# Designing a minibinder against adenosylcobinamide kinase

The target is adenosylcobinamide kinase from Actinomycetes.

Target sequence: MRTLVLGGIRSGKSRWAEETIADSLTPEQPVRYLASGPATDSDSAASQDWDQRVARHRDRRPGHWSTVETDDITTQLRQVPDTPTLVDDLGTWLTSAMDSHRAWEGGSPPAALQDTIDDMLAAVGEFGSTLVLVSPEVGLTVVPATASGRRFADELGTLNQRMAALCDRVVLVVAGQAVPIKPSRA

Starting binder sequence: SLDDIDVDNLSEEEIEALYQAAKKAGNEGDIAMADKIVNKLVEVYKDDPEKRYKLFRQMGRWYAAYYSQD

In silico complex, binder last:
Amino acid sequence: MRTLVLGGIRSGKSRWAEETIADSLTPEQPVRYLASGPATDSDSAASQDWDQRVARHRDRRPGHWSTVETDDITTQLRQVPDTPTLVDDLGTWLTSAMDSHRAWEGGSPPAALQDTIDDMLAAVGEFGSTLVLVSPEVGLTVVPATASGRRFADELGTLNQRMAALCDRVVLVVAGQAVPIKPSRA
Amino acid sequence: SLDDIDVDNLSEEEIEALYQAAKKAGNEGDIAMADKIVNKLVEVYKDDPEKRYKLFRQMGRWYAAYYSQD
């Protein structure tokens, strides 16, 4: 079963996703927590927020969960296809993909960025176990004033639509409460 | 205020001070302030494509970090 967990800033989306995947499993089942985000710029705000999220997860996680820090969700999903996995989050993953393709400025986004996104979505579709993906919802916020902020919001909104089409369940977390967007059939 | 800044009359020291203010704002999560300062720095560097790209990349990274807050 694939679940997409959307939420705004400080919505509780990551906590809700962690609780949901844990509740869907027996207490003994392992979970791989994929902390996705930028790998290269240790002093940036993105890197500092990444470190804080990883630290908070380690403080909360059951002892039998594993944490994997990666900028490459695609490879991680294909290498370990049968262990329940939580991806946190698609926004920080997209940041890394945009860095790799110099996609923050220019006209149309590079075709290589779309190839990278296509391959990640293919790996999600191939995954053989319980999968929960966290992603920021950015379409209901104030329009960013810079071109790079607008491009990020546009690319993430498109990615969220494509990911939602692959998922059995989509929820929007608001104030810690899940609102069904795409109910699961189970 | 940032709205009053004449980008054609900034010294190198003033440009560096703006850059450091943007870094402080972005790293502290004050995205609205970082956004305003970066827009001014992009005007300063309109003829320097590599510095413009680095500014856009950094602002995009600050947006991504802001939106990902749980």

All structures and binding effects here are computed, and only experiments could confirm them.

## Around the target's A45

Problem: How does N27A, in the binder's first helix, compare with the starting design?

Solution: The calculation sees essentially no difference, and the starting design stays. N27 hydrogen-bonds to the backbone of the target's A45, which alanine only grazes. The binder's W62 also loses touch with A45, so these contacts appear dispensable.

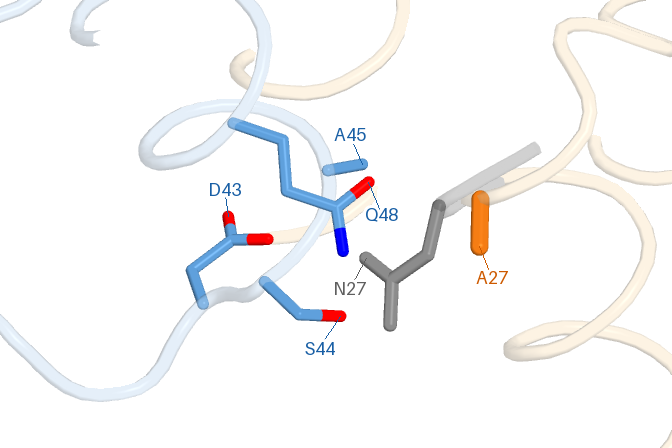
N27A near the target's S44, A45 and Q48, with the old side chain gray, the new one orange and target residues blue. Dashes in these pictures mark polar contacts in a single prediction; the text goes by what most predictions agree on, which may be fewer bonds.

Problem: What does W62F do in the binder's third helix?

Solution: It is predicted to be neutral and is not kept. Tryptophan rests against the target's A45, while the smaller ring just brushes the target's Q52. Contacts appear elsewhere, including a salt bridge from the binder's D70 to the target's R60, without a net benefit.

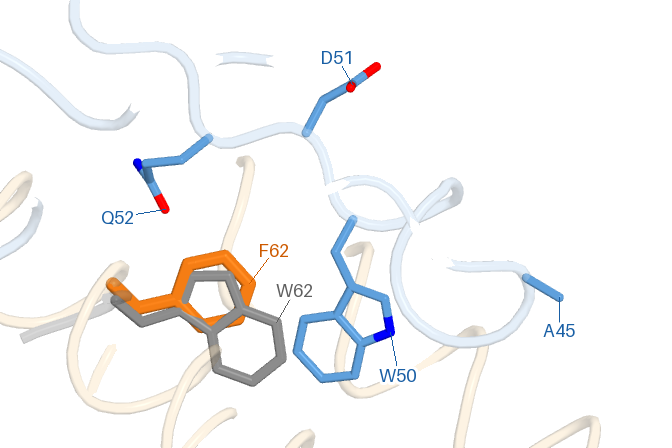
W62F beside the target's A45, W50 and Q52.

## The third helix and the tail

Problem: What follows from adding a hydroxyl to the third helix with A64S?

Solution: This mutant is favored by the calculation and becomes the best design so far. Alanine lies against the target's F152. Serine keeps that contact and adds hydrogen bonds to the target's T95 and the backbone of G91. A hydroxyl probably suits this spot because it reaches polar partners while adding little bulk.

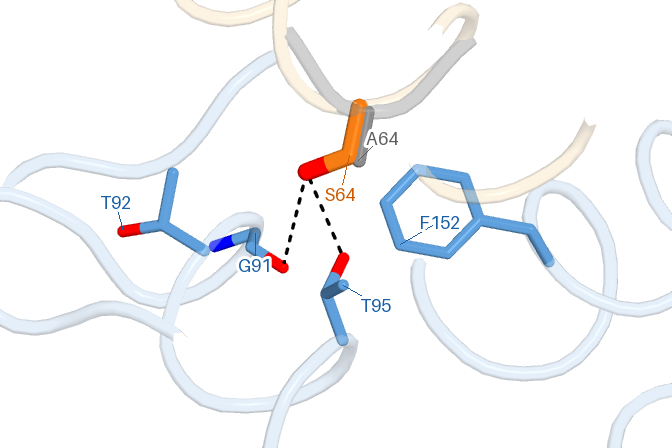
A64S among the target's G91, T92, T95 and F152.

Problem: How do Y53L and Y63M in the third helix, together with D70N in the tail, affect the new best design?

Solution: They are expected to hurt greatly and are dropped. The binder's Y53 spans the target's R102, W104 and E105, but leucine reaches only R102. Methionine at 63 still meets the target's P144 and G149, yet loses tyrosine's hydrogen bond to the A145 backbone. Asparagine at 70 remains bonded to the target's S11–R15 backbone but lacks the negative charge that such a cluster of amide groups often welcomes. Any of these substitutions could contribute.

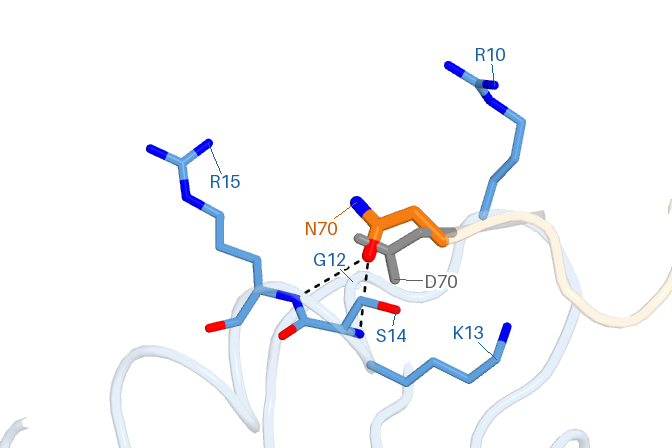
D70N beside the target's G12, K13, S14 and R15.

Problem: What happens when the binder receives Y53R, Y63F and Y66W together?

Solution: The calculation strongly disfavors this mutant, so it is set aside. Arginine at 53 leaves the target's W104 and E105 and brings a positive charge close to R102. Phenylalanine at 63 has no hydroxyl for the target's A145 backbone, while tryptophan at 66 meets the target's I9 as tyrosine does. Charge repulsion is a plausible cost, though it is not tested separately.

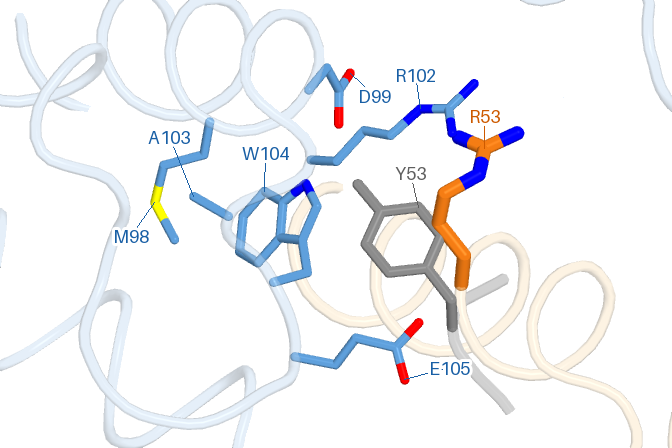
Y53R near the target's R102, W104 and E105.

## The target's P144–S148 and R102–E105 patches

Problem: How does D35M, in the binder's second helix, fare?

Solution: A large predicted loss rules it out. D35 hydrogen-bonds to the target's A145 and T146 backbone and to the T146 side chain. Methionine merely leans on T146, and the binder's Y63 loses its own bond to A145. The likely cost is a longer, nonpolar side chain against a loop left without replacement polar partners.

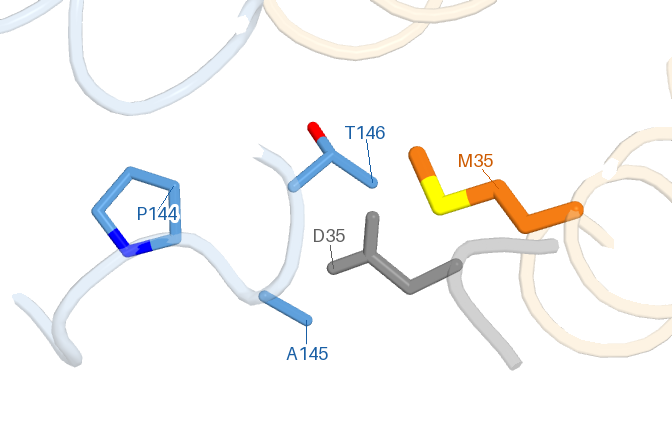
D35M facing the target's P144, A145 and T146.

Problem: What is the effect of M59R in the binder's third helix?

Solution: It is expected to hurt badly and is discarded. Methionine sits against the target's T146. Arginine touches both T146 and S148 but forms no salt bridge. Meanwhile, the binder's D35 loses its bond to the T146 side chain, and the F56 backbone loses its bond to S148. A long, charged residue seems to unsettle its neighbors here.

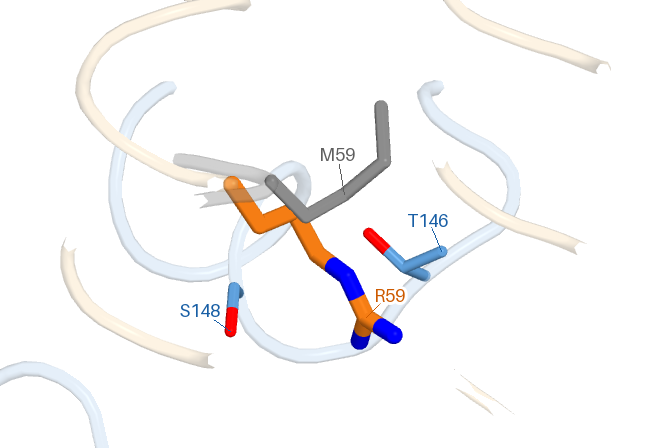
M59R next to the target's T146 and S148.

Problem: What does the binder substitution Y53V do on its own?

Solution: It is heavily disfavored by the calculation and is not retained. Valine keeps contact with the target's E105 but misses R102 and W104. Leucine and arginine here also miss W104, which suggests that tyrosine's flat ring is valuable for covering this patch.

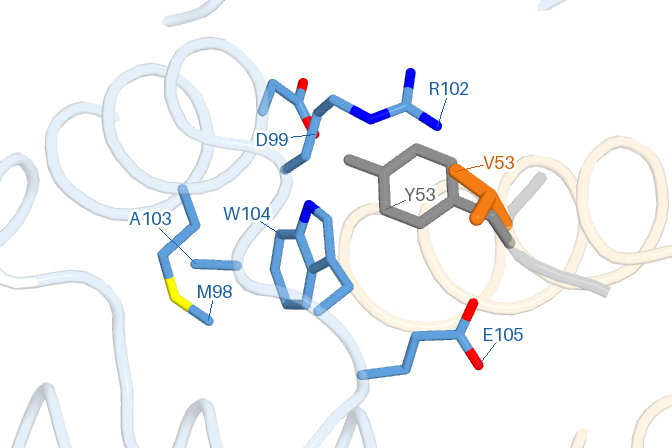
Y53V beside the target's R102, W104 and E105.

Problem: How does the binder respond to F56Q in its third helix?

Solution: The substitution is expected to help, and this mutant is now the best design so far. F56 lies against the target's E105 and S148, with its backbone bonded to S148. Glutamine preserves all that and adds hydrogen bonds to both the side chain and backbone of S148. These apparently outweigh losses elsewhere, including the bond from the binder's Y63 to the target's A145.

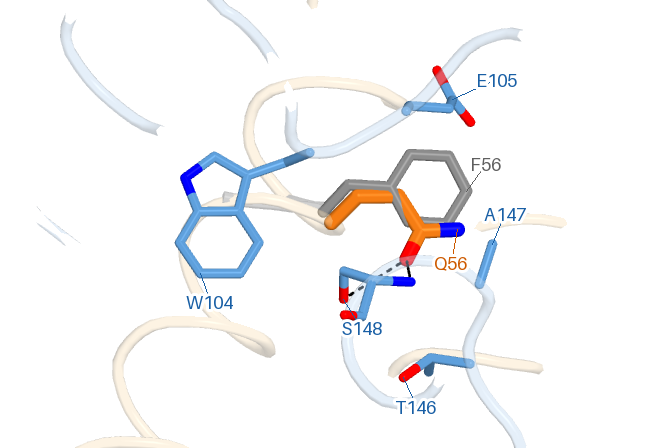
F56Q near the target's E105, A147 and S148.

Problem: What happens when the same binder position changes again, through Q56K?

Solution: The calculation disfavors lysine by a wide margin, so glutamine stays. Only the bond from the binder's backbone to the target's S148 survives, and no salt bridge forms with E105. The binder's D35 also lets go of the target's A145 and T146 backbone. An amide can both donate and accept hydrogen bonds, which probably fits S148 better than lysine's donor-only tip.

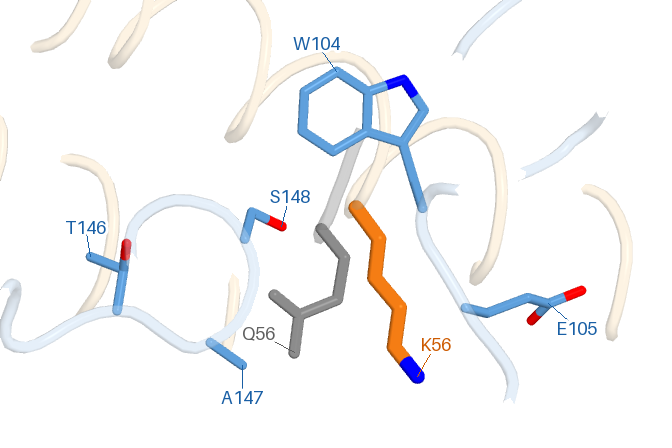
Q56K near the target's E105, T146 and S148.

Problem: What results from combining N27A, D35S and P49Y, one in each binder helix?

Solution: The combination is favored by the calculation, and all three substitutions are carried forward. Each new side chain makes only glancing contact with the target: A27 with A45 and D49, S35 with A145 and T146, and Y49 with R102 and E105. D35's hydrogen bonds disappear, but the binder's N39 and Y63 now bond to the target's A145 backbone, and its G60 backbone bonds to S148. Unlike methionine, a small serine may let neighbors take over, although no single substitution can be credited.

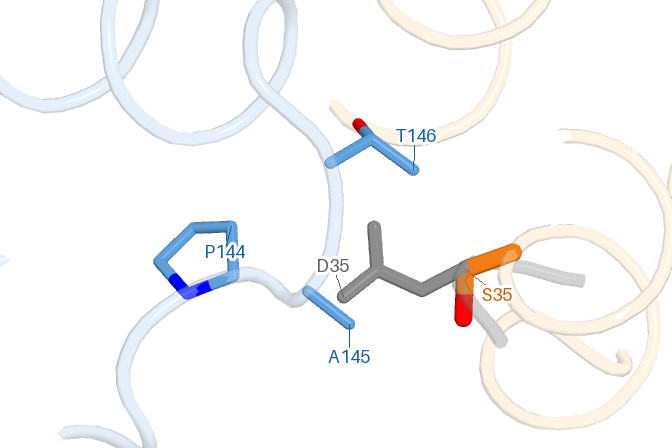
D35S facing the target's P144, A145 and T146.

## The tail and the length of the third helix

Problem: How does Q69W, in the binder's tail, compare with the best design so far?

Solution: It is expected to hurt, and Q69 remains. Backbone bonds to the target's R10 and K13 persist, and tryptophan gains a hydrogen bond to the target's D49. However, glutamine's side-chain bond to R10 and its contact with I9 vanish. The slimmer amide seems a better match for this loop.

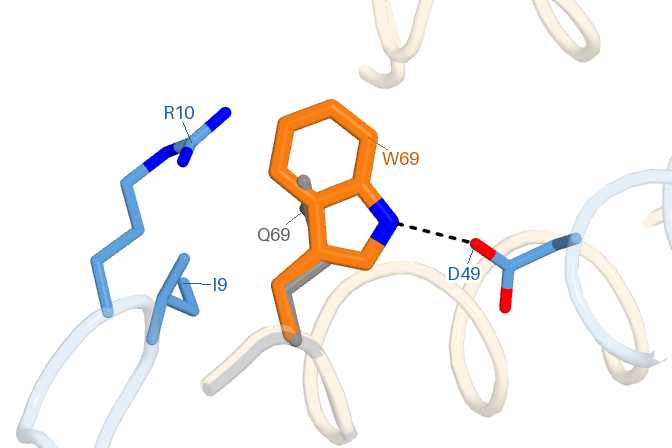
Q69W among the target's I9, R10 and D49.

Problem: What does Y49L do near the start of the binder's third helix?

Solution: The predicted effect is negligible, so tyrosine is left in place. Y49 only skims the target's R102 and E105, and leucine has no lasting contact. The ring itself therefore seems to contribute little.

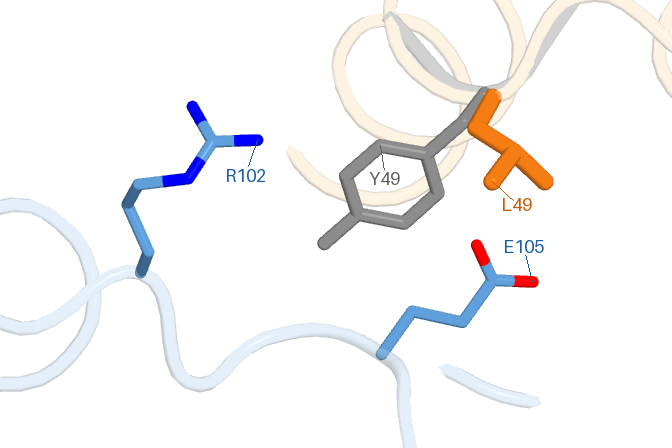
Y49L near the target's R102 and E105.

Problem: How does a binder mutant carrying Y49N, Y63F and S64A fare?

Solution: It is disfavored by the calculation and dropped. Asparagine at 49 makes no persistent contact. Phenylalanine at 63 gains the target's F152 but loses T146 and the bond to the A145 backbone. Alanine at 64 gives up the bonds to the target's G91 and T95. Since A64S alone is favored, reversing it probably explains some of the loss.

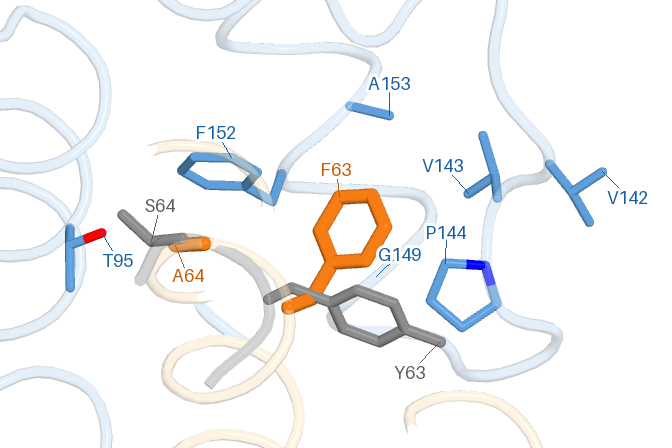
Y63F and S64A near the target's T95, P144, G149 and F152.

Problem: What comes of R52V and W62E in the third helix, with D70Y in the tail?

Solution: Together they are expected to hurt severely, and none is kept. Valine removes the salt bridge from the binder's R52 to the target's E105. Glutamate at 62 meets the target's W50, whereas tryptophan grazes A45. Tyrosine at 70 retains backbone bonds to the target's G12 and K13, but loses aspartate's side-chain bonds to the G12–R15 backbone and its salt bridge with R60. The lost polar anchors are likely culprits, though their shares are unknown.

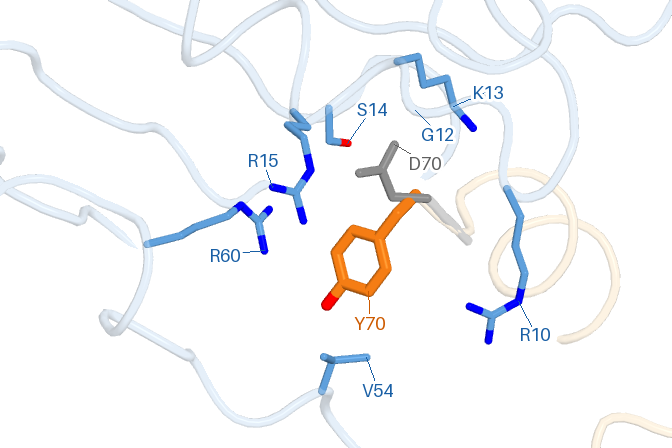
D70Y beside the target's G12, K13, S14, R15 and R60.

Problem: How do the aromatic substitutions Y53W, R57Y and Y66W affect the binder?

Solution: The calculation strongly disfavors them, leaving the best design so far unchanged. Tryptophan at 53 keeps the target's R102 but loses W104, so a larger ring does not guarantee tyrosine's fit. Tyrosine at 57 preserves arginine's contacts with the target's D99 and W104 and adds a bond to D41. Position 66 still meets the target's I9. Bonds from the binder's G60 to the target's S148 and from Q69 to R10 also disappear, so the cost may be widely spread.

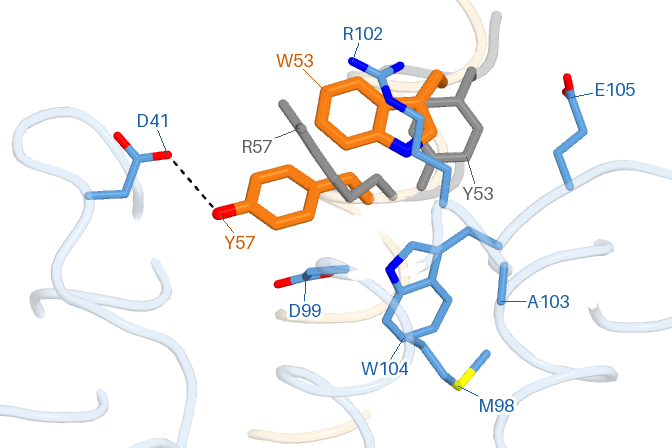
Y53W and R57Y near the target's D41, D99, R102 and W104.

Problem: What is the outcome of Y49R, R57K and G60Q along the binder's third helix?

Solution: This mutant is expected to hurt substantially and is not adopted. Arginine at 49 forms a salt bridge with the target's E105, but the binder's R52 loses its own. Lysine at 57 keeps the contacts with the target's D99 and W104. Glutamine at 60 presses against the target's W104 and F152 and loses glycine's backbone bond to S148. Crowding there is plausible but not isolated.

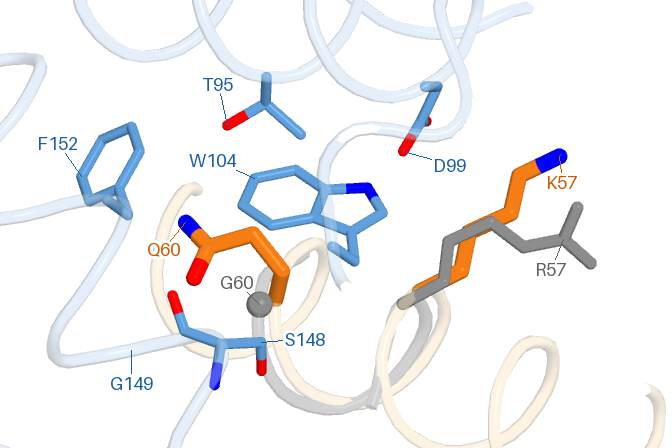
G60Q and R57K near the target's D99, W104, S148 and F152.

## What this target wants from a binder

The best design overall carries N27A, D35S, P49Y, F56Q and S64A. The calculation strongly favors it over the start and models its interface with confidence.

Final binder sequence: SLDDIDVDNLSEEEIEALYQAAKKAGAEGDIAMASKIVNKLVEVYKDDYEKRYKLQRQMGRWYSAYYSQD

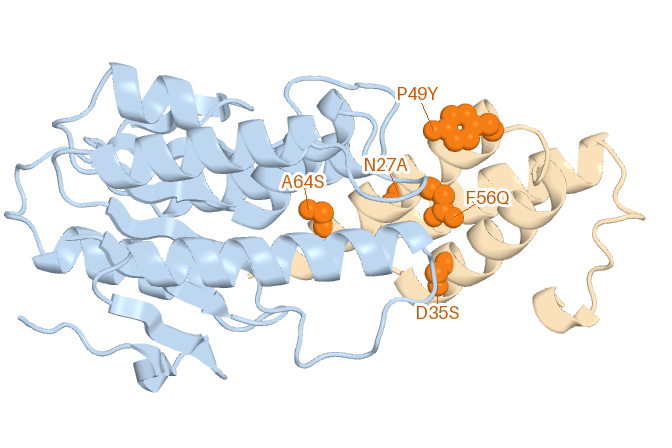
The final complex, with the target pale blue, the binder pale orange and side chains that differ from the start as orange spheres.

The binder's third helix and tail carry most of the modelled interface. The predictions favor neutral hydrogen-bonding side chains at binder positions 56 and 64: glutamine for the target's S148 and serine for its G91 and T95. They also prefer the binder's Y53 against the target's R102 and W104, M59 against T146, and Q69 along I9 and R10.

Combined substitutions give weaker support for the binder's R52 paired with the target's E105, G60 close to S148, Y63 by A145, and D70 in the S11–R15 site. Binder positions 27, 49 and 62 tolerate the single substitutions tried, and serine is accepted at 35 in a design where N39 and Y63 bond to the target's A145.

The predictions argue against methionine at binder position 35, valine at 53, lysine at 56, arginine at 59 and tryptophan at 69. Overall, they favor well-placed hydrogen bonds over added bulk or positive charge.